User: What surface does this nanobody cover on its target, an Hpt domain-containing protein from Vibrio?

Target: MSNTEFPILDQNVVDQVVSDTGIEILPLLIDSYLDESKIRLGNIAQAVESKDGETLEFEVHTLGSTSLAIGVEALGRLSRQIEHLCLEGKHDEAFALYPQVSELAERSHSALQTLKQGL

Starting nanobody: QVQLQESGGGLVQPGGSLRLSCAASGSIDSRDFIGWYRQAPGKQREPVAISVSEREPWYAEPVKGRFTISRDNAQNKVYLQMNSLKPEDTAVYYCWLIPMPSLRQSWGQGTQVTVSS

This is the structural model for those sequences.
């Protein structure tokens, strides 16, 4: 029934983070997420290039968990999809999704920069 | 999940100083958020000082210039040096940590700081 496309940012999760930690912390969390996700994305790119399914599984698990926790919904969900493929041994299918991860990550990072600038 | 234990609270006169300590049960990574929140009677818990990586620490406006956060990653500790204390600083002070990859926050049990004549 529902469209499988998720929003770039889930405002309900962002609001919950603000409620839990205070609005003052959100820019700091965004900056740290941007730094962390860039590291994860670099590791993902290398795992795909070297056909390393084990490393890919670990890195998309980490990226997925961190993304969903701060409300980066679409990227977090795509990461979960890739993790599921890795867990099922469908590594070629998982590798094939990397271009979508790369593109979605750019959009997600732009959305976070915009959110931070409006604070 | 990391466990946090605060120490160093107490009763002090206005203008005095205290140094709070927070010991973490596990390794503190340079990328972790570590800091201090406080909750005064009848008020919401608010952030006081936050340290992450090599960035300049963040301080709430009422404490700028009086409080200094520092961390000792080798000993898995973070400190809050509180100078020029005012009655308005009276609160329970909580150590707080968010590990970067998981973002699952942990809180200490709190230590009471009372500034009174």
């Amino acid at each position: 029934m529902s469209n499988t496309e998720f929003p770039i940012l889930d405002q309900n999760v962002v609001d919950q983070v603000v409620s839990d930690t205070g609005i003052e912390i959100l820019p700091l969390l965004i900056d740290s997420y941007l730094d962390e996700s860039k590291i994860r994305l670099g590791n993902i790119a290398q795992a795909v290039e070297s056909k390393d399914g084990e490393t890919l599984e670990f890195e998309v698990h980490t990226l997925g968990s961190t993304s969903l926790a701060i409300g980066v919904e679409a990227l977090g969900r795509l990461s979960r999809q890739i993790e599921h493929l890795c867990l099922e041994g469908k590594h070629d299918e998982a590798f094939a999704l990397y271009p979508q991860v790369s593109e979605l990550a750019e959009r997600s990072h732009s959305a976070l920069q915009t959110l931070k600038q409006g604070l | 999940q990391v466990q946090l234990q605060e120490s160093g609270g107490g009763l002090v006169q206005p203008g005095g100083s205290l140094r709070l300590s927070c010991a973490a049960s596990g390794s503190i990574d340079s990328r972790d958020f570590i800091g201090w929140y406080r909750q005064a009677p009848g008020k919401q818990r608010e952030p006081v000082a936050i340290s992450v990586s090599e960035r300049e620490p963040w301080y709430a406006e009422p404490v700028k210039g009086r409080f200094t956060i520092s961390r000792d990653n080798a000993q898995n500790k973070v400190y809050l040096q509180m100078n020029s204390l005012k009655p308005e600083d009276t609160a329970v002070y909580y150590c707080w940590l968010i590990p970067m990859p998981s973002l699952r926050q942990s809180w200490g049990q709190g230590t009471q700081v009372t500034v009174s004549s």

Advisor: It covers a helical face, where the target's hydrophobic Ile25, Leu28, Leu29, Ala69 and Ile70 lie alongside its acidic Glu24, Asp31, Asp35 and Glu36. Numbering runs sequentially along each chain, not by an antibody scheme. All structures and binding effects here are computed predictions, not laboratory measurements.

User: What does F33T/M100F do to the binder?

Advisor: The mutant scores level with the parent sequence, which stays. In CDR1, Thr33 gives up most of Phe33's contact with target Leu28, Leu29 and Ser32. In CDR3, Phe100 keeps target Glu36 and trades Tyr33 for Thr62 and Thr66, so the replacements may offset each other.

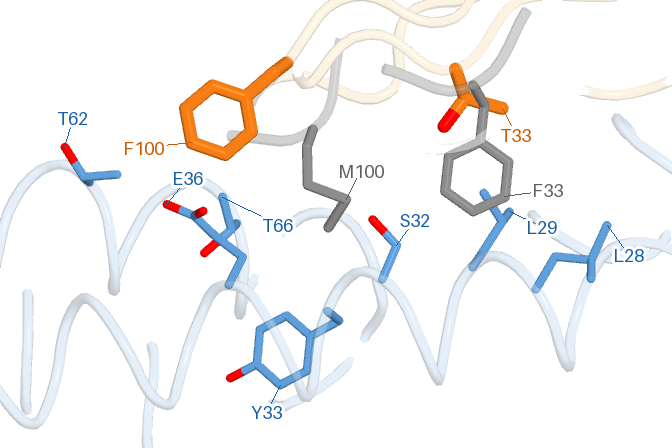
F33T/M100F beside target Leu28, Leu29, Glu36 and Thr66, with old side chains gray, new ones orange and target residues blue. Throughout, dashed lines are the polar contacts of just the one model drawn; some don't hold up in repeat predictions, and the text doesn't count them.

User: And I98L, in CDR3?

Advisor: It scores above the parent sequence and takes its place. Ile98 only grazes target Thr21 and Leu29, whereas Leu98 rests against Thr21, and binder Trp96 gains target Ile25. Leucine branches farther from the backbone, which may fit better here.

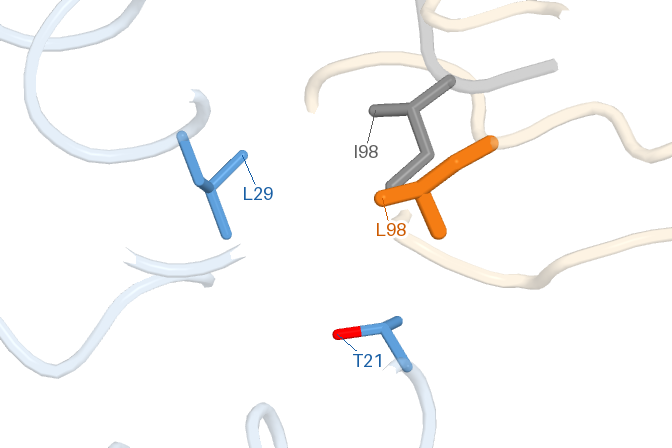
I98L near target Thr21 and Leu29.

User: How does R31N fare in CDR1?

Advisor: It ties, so the parent sequence stands. Neutral Asn31 loses Arg31's salt bridge to target Glu36, suggesting that this charge pair is dispensable.

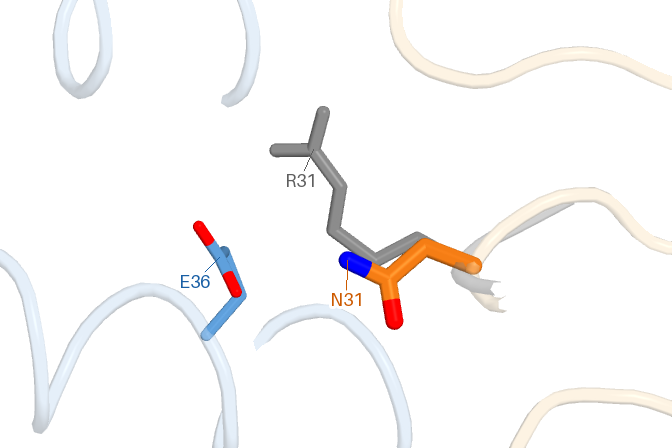
R31N beside target Glu36.

User: What about F33Y/V52D?

Advisor: This mutant scores far below the parent sequence and is dropped. Tyr33 adds hydrogen bonds to target Ser32 and the Leu28 backbone. In CDR2, Asp52 loses Val52's faint contact with target Ser32, while binder Trp96 and Leu98 leave target Thr21. A negative charge may be unwelcome near this acidic face, but the pair cannot establish that.

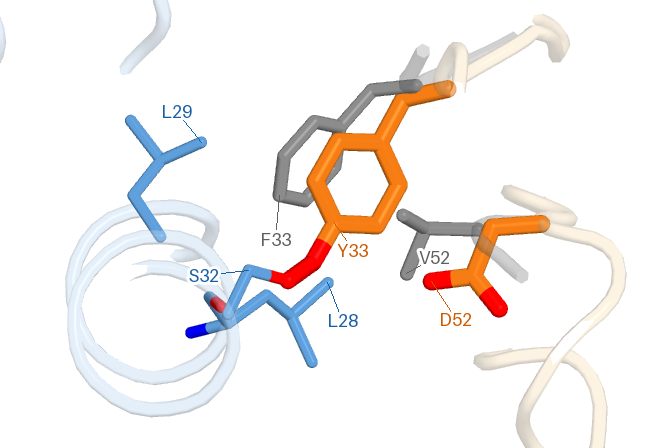
F33Y/V52D near target Leu28, Leu29 and Ser32.

User: And R31K?

Advisor: The score is essentially unchanged, and Arg31 stays. Lysine, also long and positive, preserves the salt bridge to target Glu36.

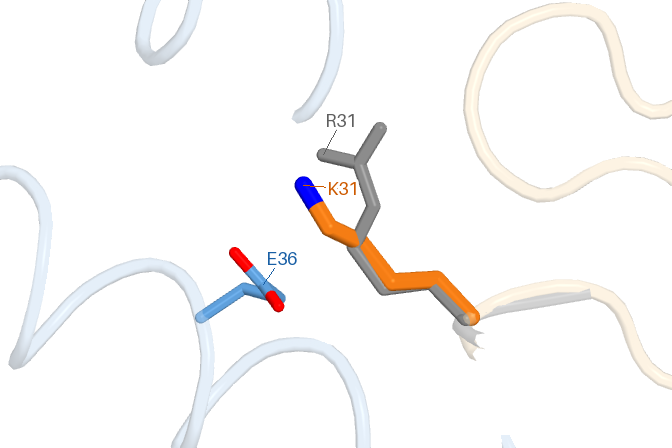
R31K beside target Glu36.

User: What happens with R55D/P101A?

Advisor: It scores on a par with the parent sequence and is not kept. In CDR2, Asp55 loses Arg55's contact with target Asp31 and salt bridge to Asp35. In CDR3, Ala101 only brushes target Ser65 and Thr66, where proline sits snugly. New contacts from binder Met100 to target Tyr33 and binder Leu103 to target Ile70 may compensate.

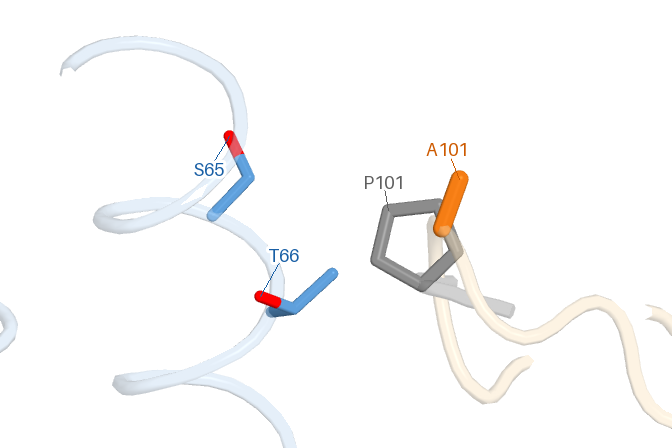
P101A near target Ser65 and Thr66.

User: And F33Y alone?

Advisor: It comes out even, so Phe33 remains. The ring still covers target Leu28, Leu29 and Ser32, and a hydrogen bond to Ser32 brings no net gain. This points to V52D, alone or combined with tyrosine, as the cause of the earlier drop.

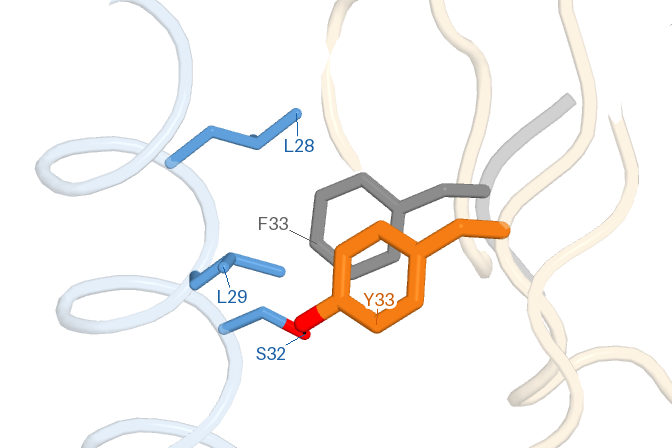
F33Y against target Leu28, Leu29 and Ser32.

User: How about L103F in CDR3?

Advisor: It matches the parent sequence, which is retained. Leu103 meets target Leu29 and Ala69, while Phe103 meets Ala69 and Ile70. This nonpolar patch seems to accept either side chain.

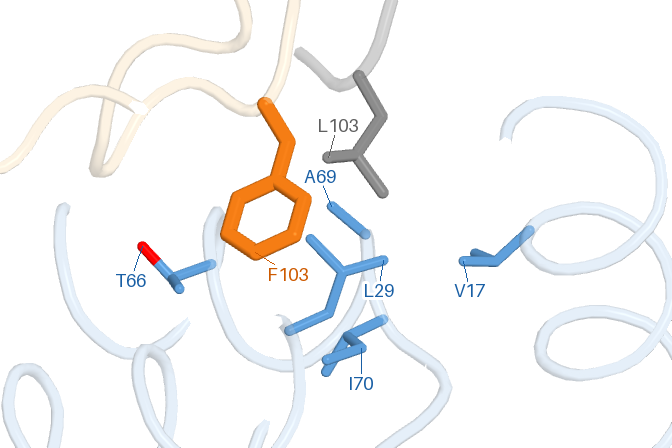
L103F among target Leu29, Ala69 and Ile70.

User: What does M100L/S102N do?

Advisor: It scores above the parent sequence, and both CDR3 replacements carry forward. Leu100 lies against target Glu36, where Met100 meets Leu29. Asn102 lightly touches target Ala69, where serine has no steady partner, and binder Leu103 gains target Ile70. The loop may sit better, though neither replacement can claim the credit alone.

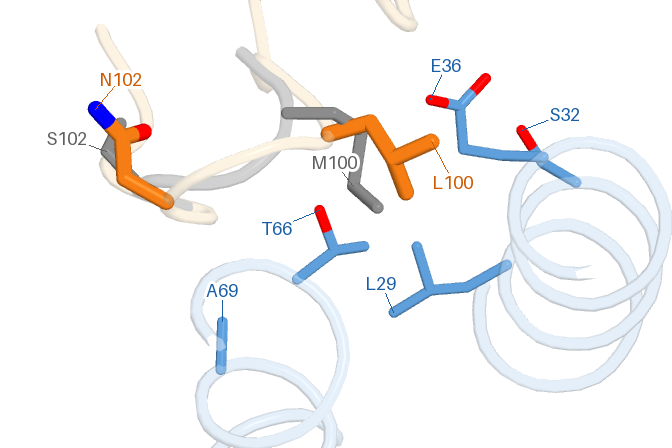
M100L/S102N near target Leu29, Glu36 and Ala69.

User: And I50K, in CDR2?

Advisor: The mutant scores below the parent sequence, so Ile50 stays. Isoleucine contacts target Ile25 and Leu28. Lysine keeps Ile25 and adds a salt bridge to target Glu24 and a hydrogen bond to the Thr21 backbone. However, binder Tyr37 loses its own bond to that backbone, and binder positions 50 and 58 both lose target Leu28. The polar gains apparently fail to repay these losses.

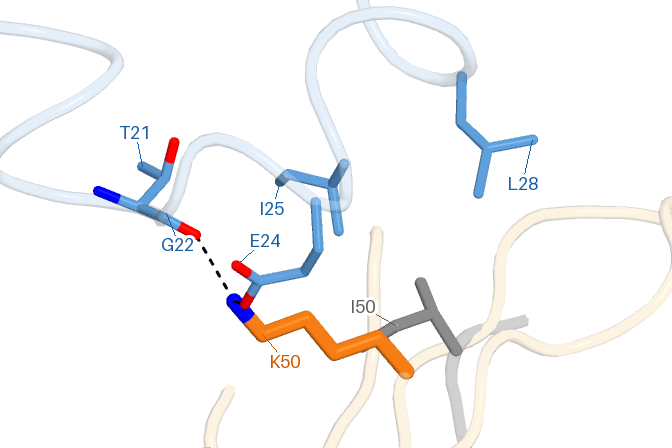
I50K near target Thr21, Glu24, Ile25 and Leu28.

User: What about R55M/L100F?

Advisor: It scores below the parent sequence and is set aside. Met55 loses the salt bridge to target Asp35, while Phe100 spreads beyond target Glu36 to Leu29, Ser32, Tyr33 and Thr66. Broader contact does not ensure better predicted binding, and either replacement could be responsible.

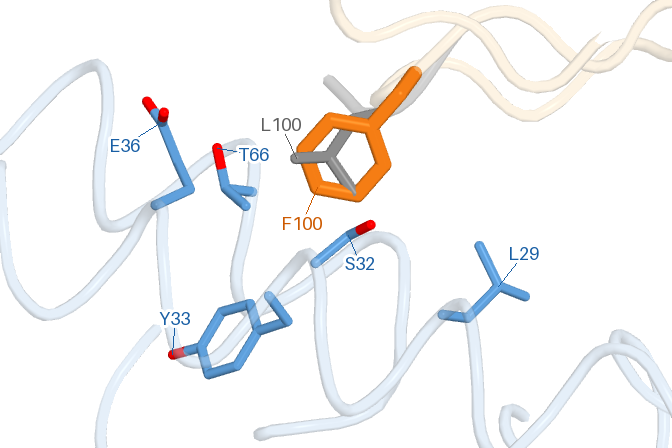
L100F among target Leu29, Ser32, Tyr33, Glu36 and Thr66.

User: And I50L/L98T?

Advisor: This pair scores far below the parent sequence and is discarded. Leu50 keeps target Ile25 but loses Leu28, and the shorter, polar Thr98 loses target Thr21. Both thin the packing, so the blame cannot be divided.

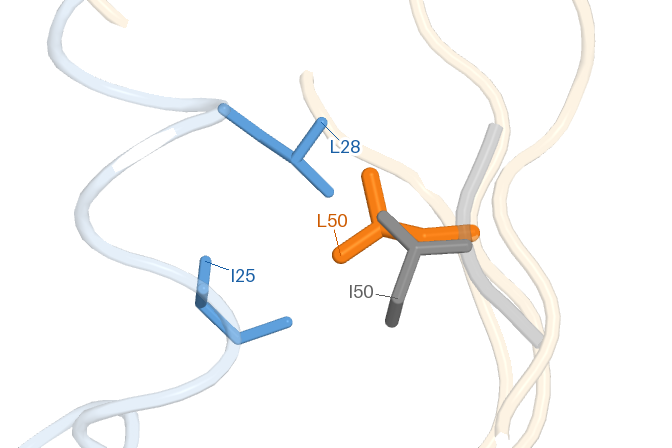
I50L beside target Ile25 and Leu28.

User: What does L98V do?

Advisor: It also scores far below, leaving Leu98 in place. Valine does not reach target Thr21, and binder Trp96 loses target Ile25. Since valine is nonpolar too, length and shape probably matter here.

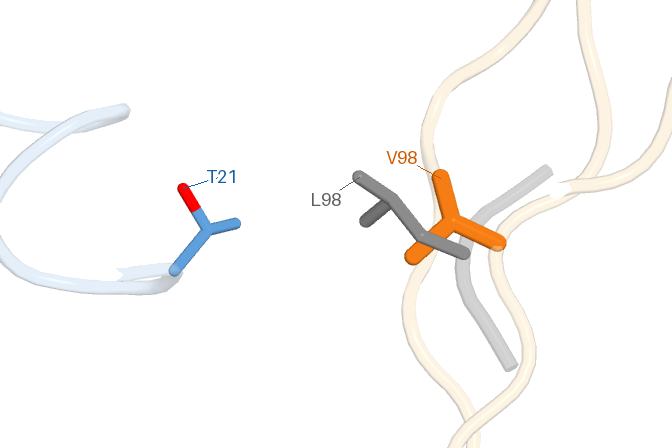
L98V near target Thr21.

User: How does R55S/N102S compare?

Advisor: It scores about the same, and the parent sequence continues. Ser55 loses the salt bridge to target Asp35, and Ser102 loses the light touch on target Ala69. Neither contact looks essential.

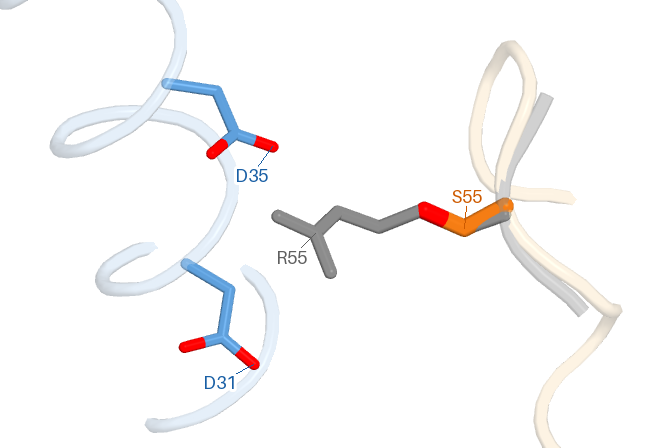
R55S near target Asp31 and Asp35.

User: And P101R?

Advisor: It scores above the parent sequence and succeeds it. Arginine, like proline, only skims target Ser65, Thr66 and Ala69, so the contacts do not explain the gain. Added positive charge near an acidic target, or a freer loop, might contribute.

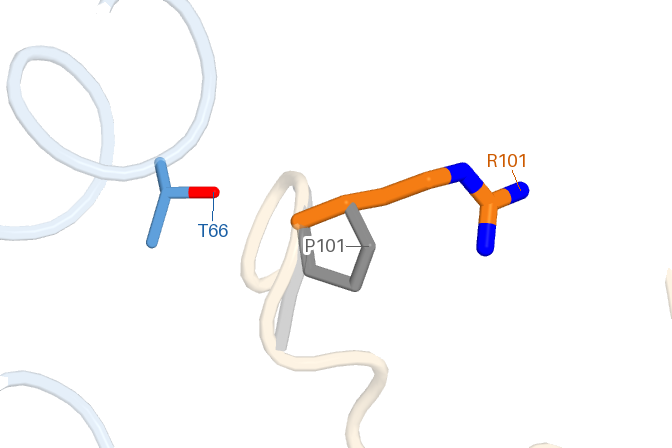
P101R near target Thr66.

User: What about R55L?

Advisor: That mutant scores below the parent sequence, so Arg55 is kept. Leucine loses target Asp31 and the salt bridge to Asp35. Mutants with Asp55 or Ser55 lose the bridge without penalty, albeit alongside other replacements, so the trouble may be a hydrophobic side chain in polar surroundings.

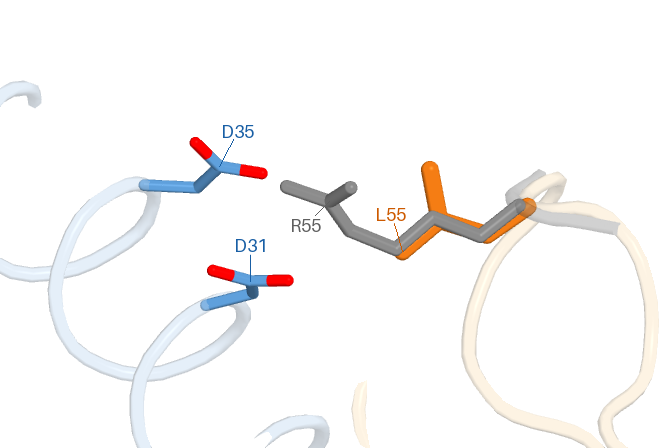
R55L near target Asp31 and Asp35.

User: And R31P?

Advisor: The score holds steady, as does the parent sequence. Pro31 touches target Glu36 without a salt bridge, but also removes Arg31's like-charge approach to target Arg40. Those effects may cancel.

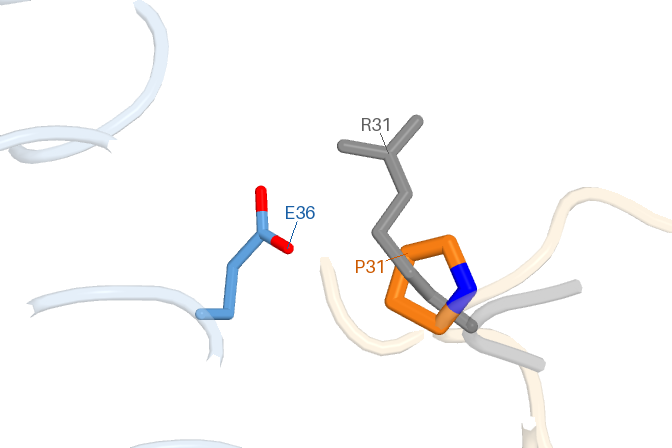
R31P beside target Glu36.

User: What happens with V52A/L98F?

Advisor: It scores below the parent sequence and is not adopted. Ala52 grazes target Ser32 as valine does, and Phe98 keeps target Thr21. The contacts leave the decline unexplained, though the ring could be too bulky or alanine too small.

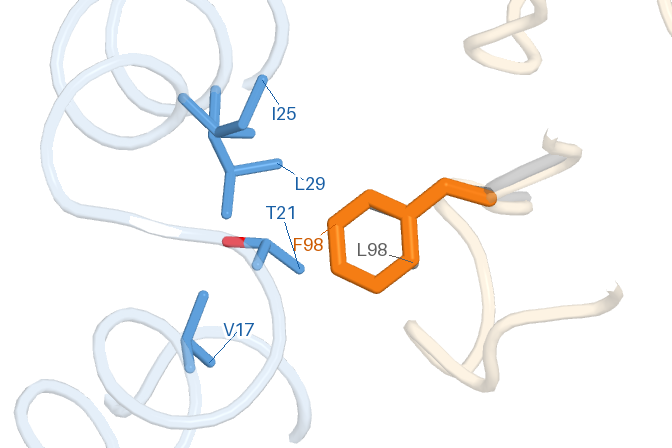
L98F among target Val17, Thr21, Ile25 and Leu29.

User: And L98M?

Advisor: It scores level, and Leu98 remains. Methionine keeps the contact with target Thr21, although binder Trp96 loses it. A long, flexible nonpolar chain seems an adequate substitute.

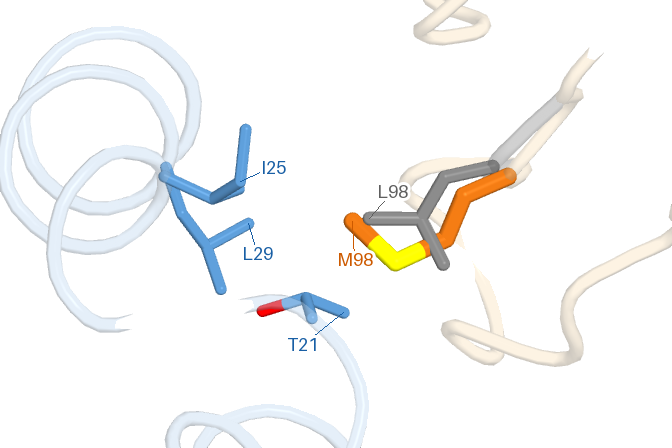
L98M near target Thr21, Ile25 and Leu29.

User: Which design is best overall?

Advisor: The one carrying I98L/M100L/P101R/S102N, all in CDR3. It scores far above the starting nanobody, with a confidently predicted interface.

Final sequence: QVQLQESGGGLVQPGGSLRLSCAASGSIDSRDFIGWYRQAPGKQREPVAISVSEREPWYAEPVKGRFTISRDNAQNKVYLQMNSLKPEDTAVYYCWLLPLRNLRQSWGQGTQVTVSS

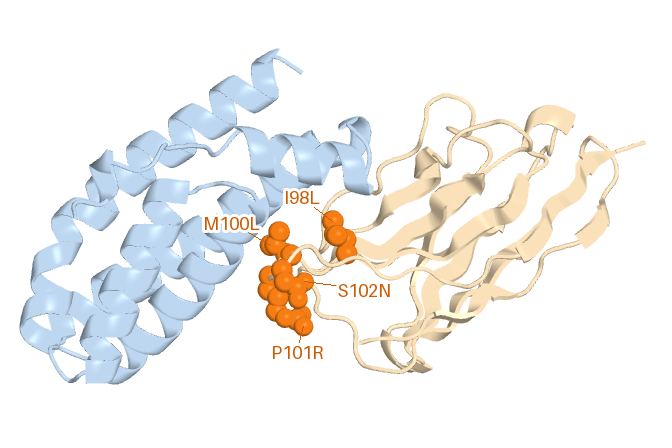
The whole final complex, with the target pale blue, the binder pale orange and side chains that differ from the start as orange spheres.

User: What does this target want from a binder?

Advisor: The predictions favor close nonpolar packing around target Thr21, Ile25, Leu28 and Leu29. On the binder, that means leucine or methionine at 98, isoleucine at 50 and phenylalanine or tyrosine at 33, supported by Pro47, Trp58 and Trp96. Leucine or phenylalanine at 103 covers target Ala69 and Ile70, while binder Tyr37 and Gln105 hydrogen-bond to the target backbone at Thr21 and Asp20.

In CDR3, the predictions also favor Leu100 paired with Asn102, and arginine at 101. Salt bridges appear to matter less: binder position 31 is tolerant, and 55 seems mainly to need a polar side chain. The predictions argue against valine at 98, lysine at 50 and leucine at 55 and, on weaker evidence from paired replacements, against threonine or phenylalanine at 98 and aspartate at 52.